# A nanobody against ribosomal protein L6: substitutions at the interface

The starting design is a nanobody that lies across a helix and a neighboring strand of its target, ribosomal protein L6 from the Terrabacteria group.

Target sequence: MSRIGKKPIEIPSGVTIDVKDNLVTVKGPKGEDSQLVSKNLKLEQNDNELNVIASENPTKIENQEHGLFRSLIANMVLGVTEGYQKNSSNRRNRI

Starting nanobody: DVQLVESGGGLVQPGGSLRLSCAASESVSSLFRVAWYRQGPGEQRELVAVIFGNGNILYADSVKGRFTISRDNAKNMVYLLMSNLRPEDTAVYYCNRGAWAPWGQGTQVTVSS

In silico complex, binder last:
């Protein structure tokens, strides 16, 4: 299992991400959102990208959580840049 | 301040279905997101499903295909429809805007034969 999960999350200009005690806070031009994540996950920011990093030898459940939290944070970034108003359908593609 | 109150829990047999309700004190359509969490006996609270203000939805892998989150703006409600329930789904279920917000009492779901 890779310690870096799916591809990095692109961070638009004007978005900041802060991590304190497993609380991930995403702030952008349209608002702010926060989410507690598993203690087994690390976030590493490199300029325009955020990597969600799993533990060294993750269990099956930890791998599932890694994918979920990566997607969750990506959606939070989208929400704080594009807004949370009622204008789109559910996820375009279920996986 | 938005107040979210959980209801609809109960005892159900494996394979059964149950719909949880999350009643909001203000318009649910204007929230950043509403999420369902659960905490099993002796376990940490875990995220189950999320509906965002723009309508995007995410599920934990453990519940994909079995649980459906939805929103009813007219009634200021968020629902979690749980199908094909398993004993490991036994937990207290909570709805919340996020971990920074106060938690409600939750609603107990018990899946047992």
């Amino acid at each position: 299992m890779s310690r870096i999960g799916k591809k990095p999350i692109e961070i638009p200009s004007g978005v900041t991400i802060d991590v304190k005690d497993n609380l991930v806070t995403v702030k952008g031009p349209k608002g702010e959102d926060s989410q507690l994540v598993s203690k087994n996950l690390k976030l590493e920011q490199n300029d325009n990208e955020l990597n969600v990093i799993a533990s060294e030898n993750p269990t099956k459940i930890e791998n599932q959580e890694h994918g979920l939290f990566r997607s969750l944070i990506a959606n939070m970034v989208l929400g704080v840049t594009e807004g949370y108003q009622k204008n789109s359908s559910n996820r375009r593609n279920r996986i | 301040d938005v107040q979210l109150v959980e209801s609809g829990g109960g005892l159900v047999q494996p394979g059964g279905s149950l719909r949880l309700s999350c009643a909001a004190s203000e318009s649910v359509s204007s929230l950043f997101r509403v999420a369902w969490y659960r905490q099993g006996p002796g376990e940490q609270r875990e995220l189950v499903a999320v509906i965002f203000g723009n309508g995007n939805i995410l599920y934990a892998d453990s519940v994909k295909g079995r649980f459906t989150i939805s929103r009813d703006n007219a009634k200021n409600m968020v629902y979690l429809l749980m199908s094909n329930l398993r004993p490991e789904d036994t937990a207290v279920y909570y709805c919340n805007r996020g971990a920074w917000a106060p938690w409600g009492q939750g609603t107990q779901v018990t899946v047992s034969s």

Every structure and outcome here comes from a computer model's picture of the interface, and none from an experiment. Residues are numbered sequentially along each chain, without an antibody numbering scheme.

The nanobody's L47, F52 and L58 cover a helical patch around target L68 and L72, and its N56 hydrogen-bonds to target N75. Its R33 forms a salt bridge with target D33 on the strand, while its F32 and N54 meet target Y84 in a loop. All substitutions are in the nanobody, and each variant is compared with the baseline, the best design so far.

## 1. Positions 53, 54 and 58

What do G53→L, N54→D and L58→G do together in CDR2?

They give a far poorer predicted binder. In the baseline, G53 grazes target Y84 and K86, N54 bonds backbone to backbone with target Y84, and L58 covers target L68, S71 and L72. The variant has no reliable pose, and added bulk, added charge or lost packing could each be responsible.

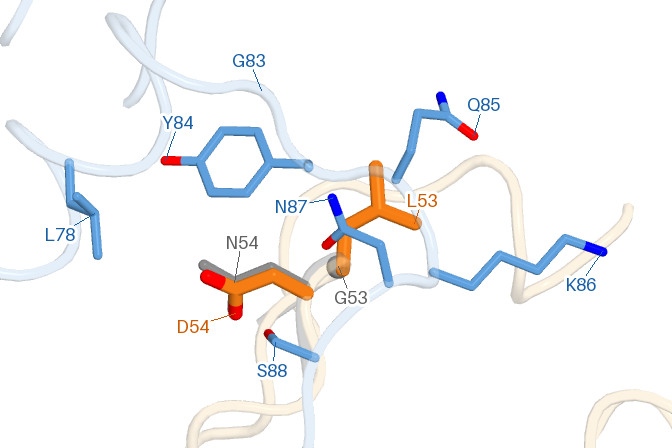
N54→D and G53→L are overlaid on the baseline pose near target Y84 and K86, with old side chains gray, new ones orange and target residues blue. These views use one predicted model apiece and draw its polar contacts as dashes; the text goes by what most predictions agree on, which may be fewer bonds.

## 2. Position 52

How does F52→R in CDR2 fare?

Computed binding goes down sharply. F52 rests against target L72, N75 and Y84, whereas the arginine variant cannot be placed with confidence. A charge is probably costly in this largely nonpolar spot.

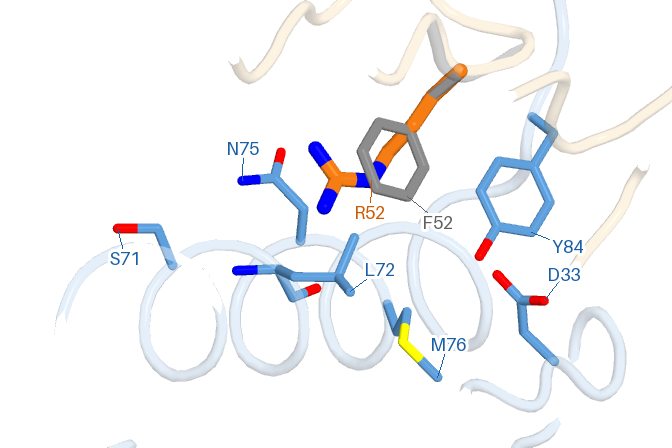
F52→R is overlaid on the baseline pose beside target L72, N75 and Y84.

## 3. Position 54

What follows from N54→I alone?

The calculation strongly disfavors it, and no dependable pose emerges. N54 bonds to target Y84 through its backbone, so the side chain's role may be indirect: asparagine adopts turn shapes that branched isoleucine resists.

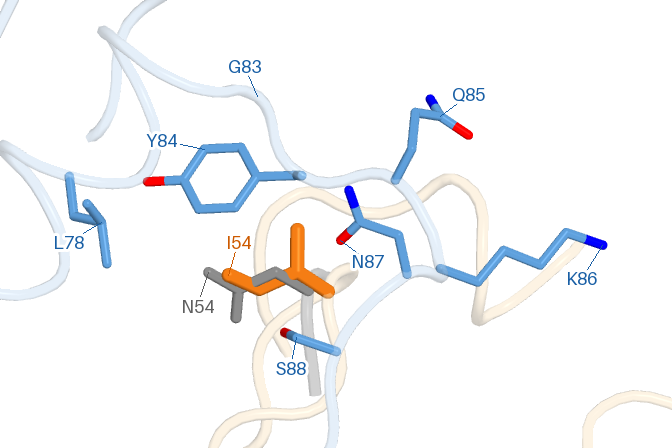
N54→I is overlaid on the baseline pose near target G83, Y84 and K86.

## 4. Position 58

And L58→Q by itself?

This variant is expected to be a much weaker binder, with an uncertain pose. Glutamine is near leucine in size but polar, which suggests that the patch at target L68, S71 and L72 needs a hydrophobic partner.

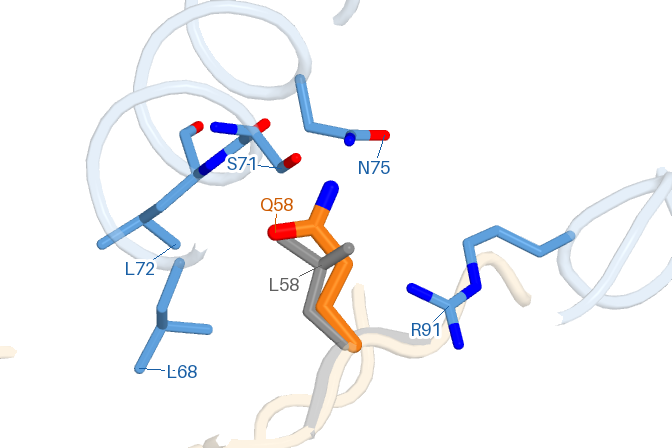
L58→Q is overlaid on the baseline pose beside target L68, S71 and L72.

## 5. Positions 32, 57 and 58

What happens with F32→L, I57→M and L58→H?

Computed binding goes down. In the baseline, CDR1's F32 lies against target G31, E32 and Y84, L58 covers the helix, and I57 has no consistent partner. The new pose is too uncertain to show which change matters.

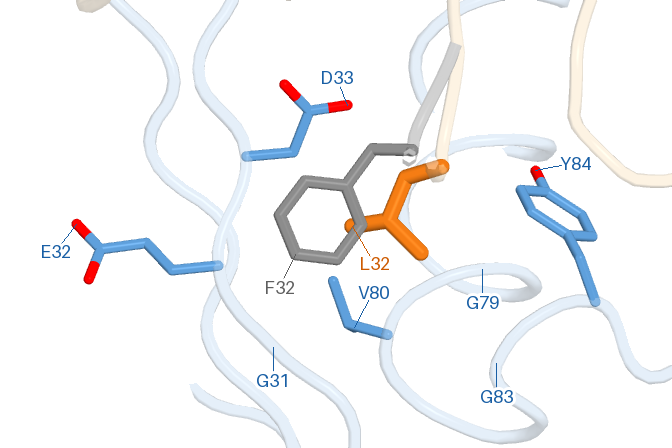
F32→L is shown with target G31, E32 and Y84.

## 6. Position 99

What does A99→S do in CDR3?

It makes a better predicted binder and becomes the baseline. Alanine only rests against target L36, while serine hydrogen-bonds to that residue's backbone. The small hydroxyl probably suits the strand's exposed polar groups.

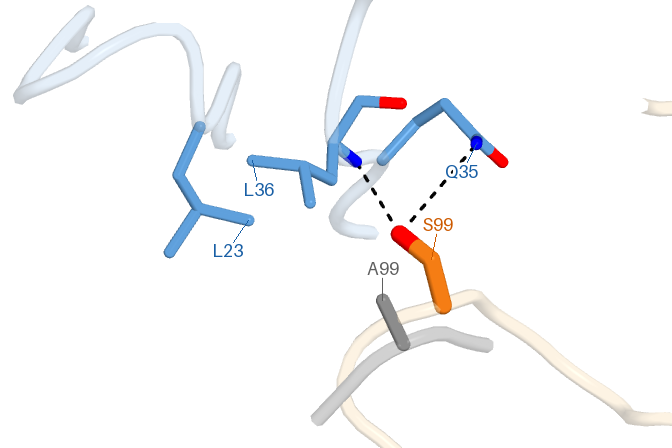
A99→S is shown with target L23, Q35 and L36.

## 7. Positions 31, 32 and 98

How do L31→F, F32→P and G98→N compare with this baseline?

Computed binding is essentially unchanged, so the baseline stays. F32, now lying against target G31, D33, G79, V80 and Y84, gives way to a proline that keeps only D33 and Y84. Position 31 loses a glancing contact with target Y84, and position 98 still just brushes target S34.

Elsewhere, L47 reaches target F69 and N54 recovers its backbone bond to target Y84, which the current baseline lacks. Gains and losses may cancel.

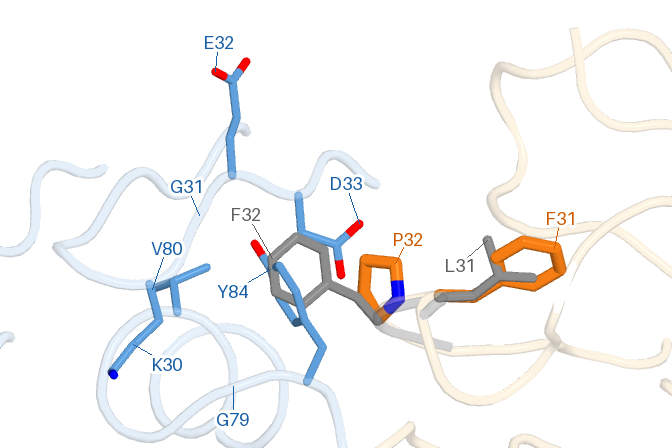
F32→P and L31→F are shown with target G31, D33 and Y84.

## 8. Positions 32, 33 and 97

What comes of F32→I, R33→W and R97→N?

The combination is heavily disfavored by the calculation and has no trustworthy pose. R97 only skims target D33, but R33 forms the salt bridge with it and hydrogen-bonds to target Q35 and the S34 backbone. Tryptophan cannot supply that charge, a plausible cause that this variant does not isolate.

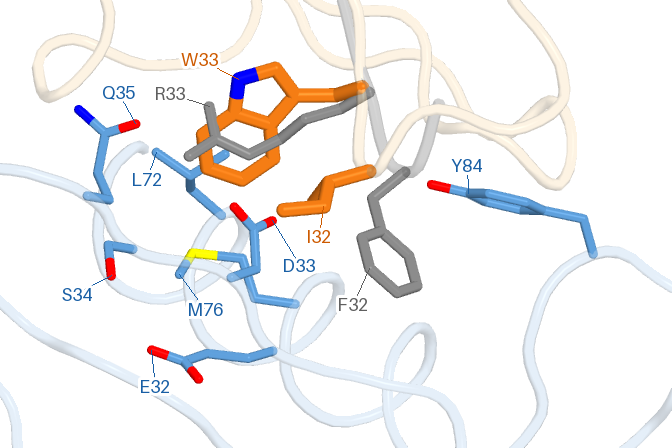
F32→I and R33→W are overlaid on the baseline pose near target D33, Q35 and Y84.

## 9. Position 33

What about R33→S alone, in CDR1?

The result is a poorer predicted binder. The salt bridge and hydrogen bonds give way to a faint contact with target Q35, and the nanobody sits differently. Arginine's reach and charge appear to set the pose.

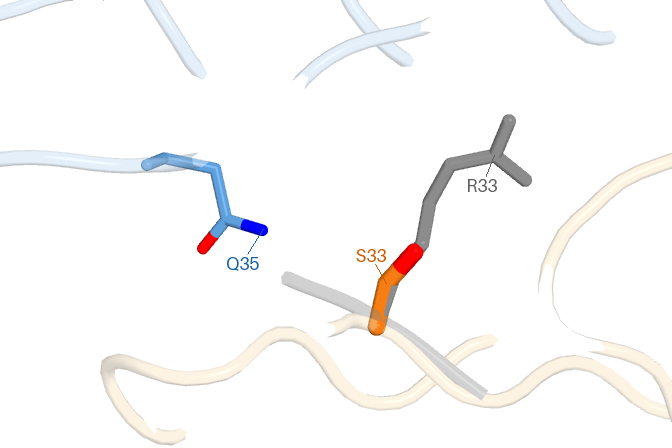
R33→S is shown near target Q35, with the old binder overlaid on the new pose.

## 10. Positions 32, 33 and 58

Where do F32→Y, R33→K and L58→V lead?

A weaker binder is expected. Tyrosine adds a hydrogen bond to the target K30 backbone but leaves target D33 and V80. Lysine keeps the salt bridge and the bond to target S34 and touches target M76, but misses target Q35. The shorter valine gives up target S71 and L72, only brushing target L68 and N75. The pose shifts, so even chemically similar replacements can add up to a different fit.

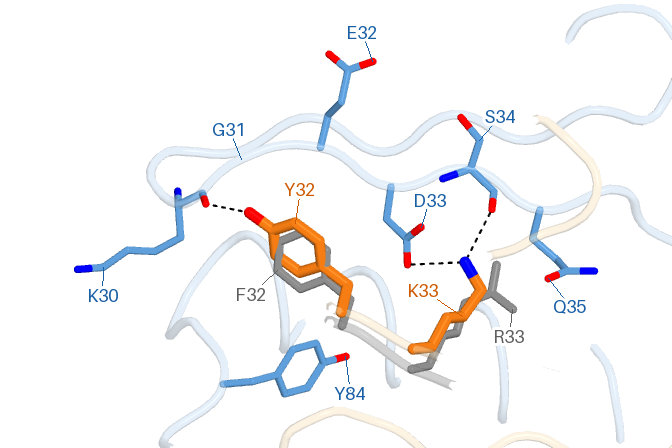
F32→Y and R33→K are shown with target K30, D33, S34 and Q35.

## 11. Positions 32, 33 and 54

What is the effect of F32→V, R33→L and N54→V?

Computed binding falls steeply, and the model settles on no clear pose. The variant removes F32's ring, R33's polar links to the target strand, and an asparagine lying lightly against target L78 and Y84. The separate losses already seen at positions 33 and 54 make both likely contributors.

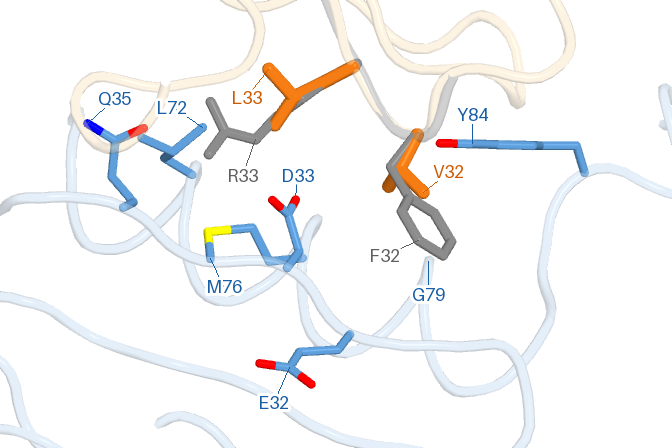
F32→V and R33→L are overlaid on the baseline pose near target D33, Q35 and Y84.

## 12. Position 56

How does the model respond to N56→K in CDR2?

The calculation disfavors it. Asparagine hydrogen-bonds to target N75, whereas lysine merely leans on it. The short amide seems better placed to pair with the target's own amide.

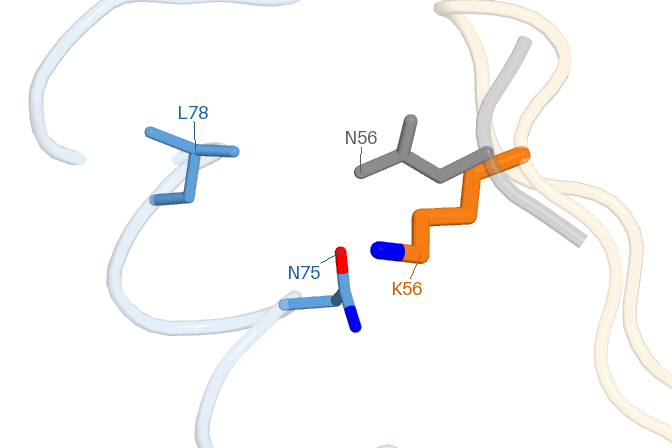
N56→K is shown with target N75 and L78.

## 13. Positions 31, 53 and 59

What do L31→K, G53→F and Y59→R bring?

Together they make a poorer predicted binder. Position 31 loses its light touch on target Y84, and position 59 still only grazes target L68. Where G53 skimmed target Y84, the new ring lies on target L78, G79 and G83, but F32 loses target G79, V80 and Y84. The added bulk may displace its neighbor.

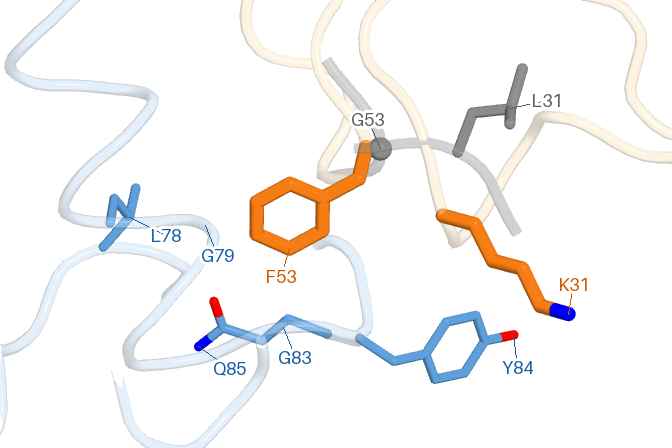
G53→F and L31→K are shown with target L78, G79, G83 and Y84.

## 14. Position 33

What does R33→N do?

Computed binding goes down. Asparagine bonds to the target L36 backbone in a different pose, abandoning arginine's links to target D33, S34 and Q35. As with serine, a short neutral side chain seems unable to replace them.

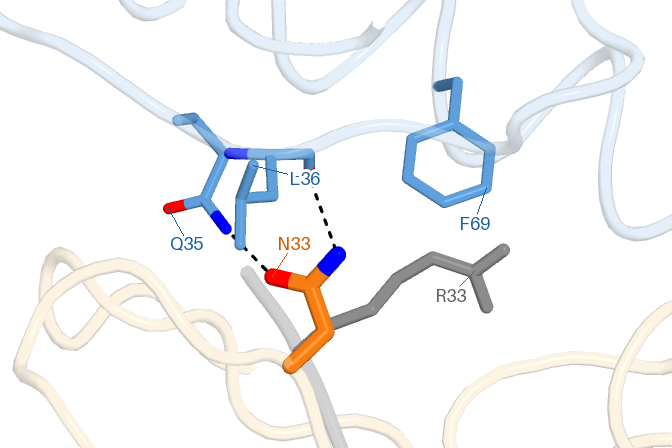
R33→N is shown near target Q35, L36 and F69, with the old binder overlaid on the new pose.

## 15. Positions 29, 58 and 59

How do S29→D, L58→P and Y59→R turn out?

This is a much poorer predicted binder, although R33 gains packing on target D33 and F52 on target M76. Position 29 loses a slight contact with target Y84, and position 59 stays marginal at target L68. Proline only skims target S71 and L72, which leucine covered, and may also distort the nanobody's backbone. Position 58 is the likeliest cause, though it is not isolated.

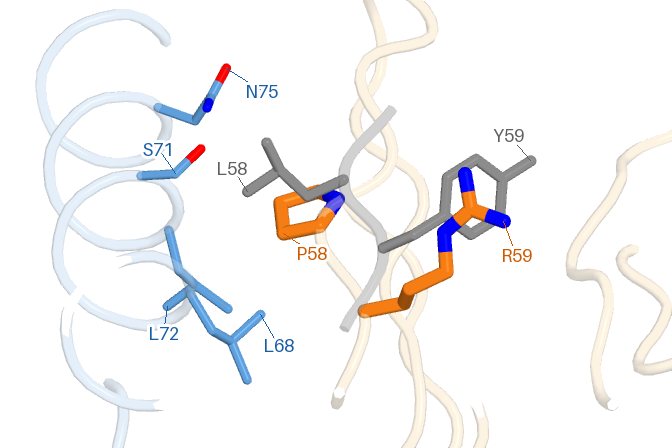
L58→P and Y59→R are shown with target L68, S71 and L72.

## 16. Positions 52, 56 and 58

What results from F52→L, N56→W and L58→M?

Much weaker binding is expected, with no credible pose. All these positions face the target helix, where F52 and L58 share target L72 and N56 bonds to target N75. The replacements are hydrophobic, so shape or the loss of that amide may be the trouble.

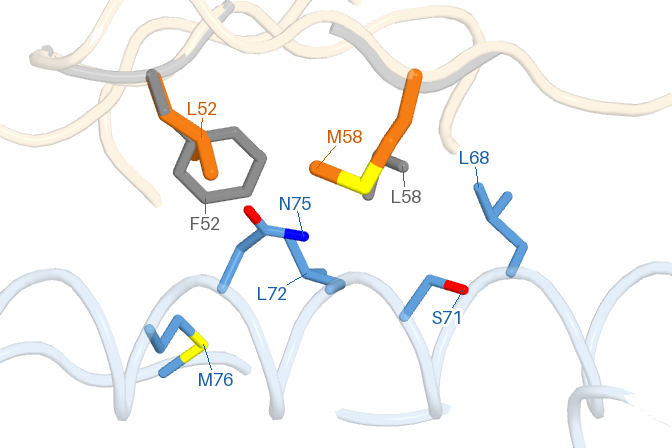
L58→M and F52→L are overlaid on the baseline pose beside target S71, L72 and N75.

## 17. Positions 32, 52 and 100

What happens with F32→N, F52→M and W100→L?

Computed binding goes up greatly, and this variant becomes the baseline. N32 trades the ring's broad packing for a hydrogen bond to target D33, while still touching target Y84. Flexible M52 keeps target L72 and N75 and adds target Y84. In CDR3, L100 meets hydrophobic target L23, where tryptophan lay on target S34.

Elsewhere, R33 reaches target M76, L47 reaches target F69, and N54 regains its backbone bond to target Y84, although S99 loses its bond to target L36. Smaller side chains may let the surfaces settle together, but no single substitution can be credited.

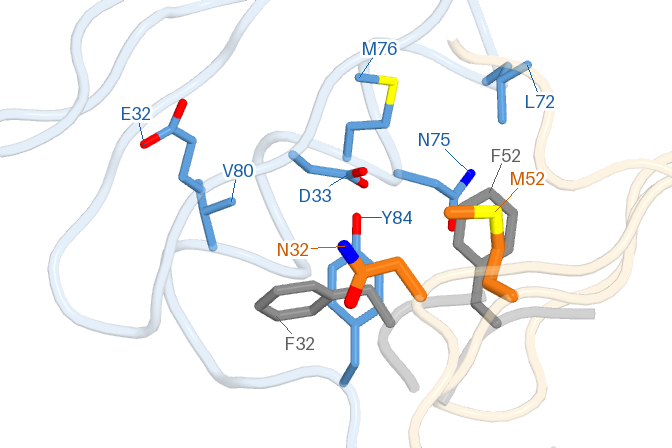
F32→N and F52→M are shown with target D33, L72, N75 and Y84.

## 18. Position 32

What does N32→G do to this baseline?

The calculation disfavors it by a wide margin. Glycine keeps no stable contact with target D33 or Y84. Although M52 gains target M76, R33 loses it, and the backbone bonds from N54 to target Y84 and from G98 to target Q35 disappear. Asparagine thus appears to steady the wider interface, though this does not show that it outperforms phenylalanine.

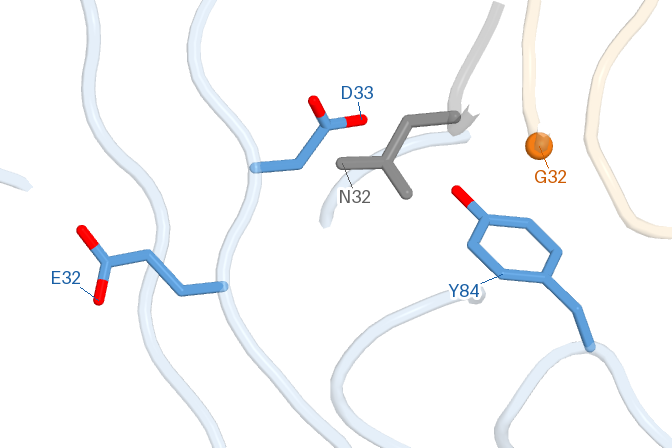
N32→G is shown with target E32, D33 and Y84.

## The resulting design

Variant 17 is best overall, carrying A99→S, F32→N, F52→M and W100→L. It is a far better predicted binder than the start, with a confidently modelled interface.

Final nanobody: DVQLVESGGGLVQPGGSLRLSCAASESVSSLNRVAWYRQGPGEQRELVAVIMGNGNILYADSVKGRFTISRDNAKNMVYLLMSNLRPEDTAVYYCNRGSLAPWGQGTQVTVSS

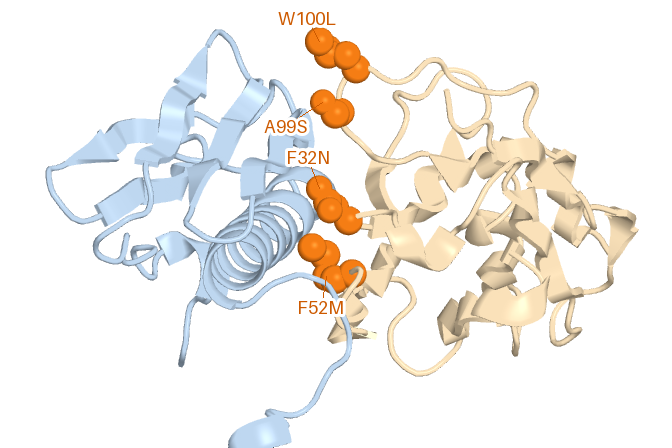
The whole final complex is shown with the target pale blue, the binder pale orange and side chains that differ from the start as orange spheres.

## What this target wants

Along the target strand, the predictions favor polar partners: a long, charged arginine at nanobody position 33 for target D33, S34 and Q35, and a small serine at 99, which ends up bonded to target S34. The best design also pairs N32 with target D33 and L100 with target L23.

On the target helix, they favor hydrophobic cover of target L68, F69 and L72 by the nanobody's L47, M52 and L58, with N56 bonding to target N75. At the target's Y84 loop, they favor asparagine at nanobody position 54.

Single substitutions argue against a short neutral residue at nanobody position 33, glycine at 32, arginine at 52, isoleucine at 54, lysine at 56 and glutamine at 58. Bulk at 53 and other replacements at 58 also look risky, though they appear only in combinations.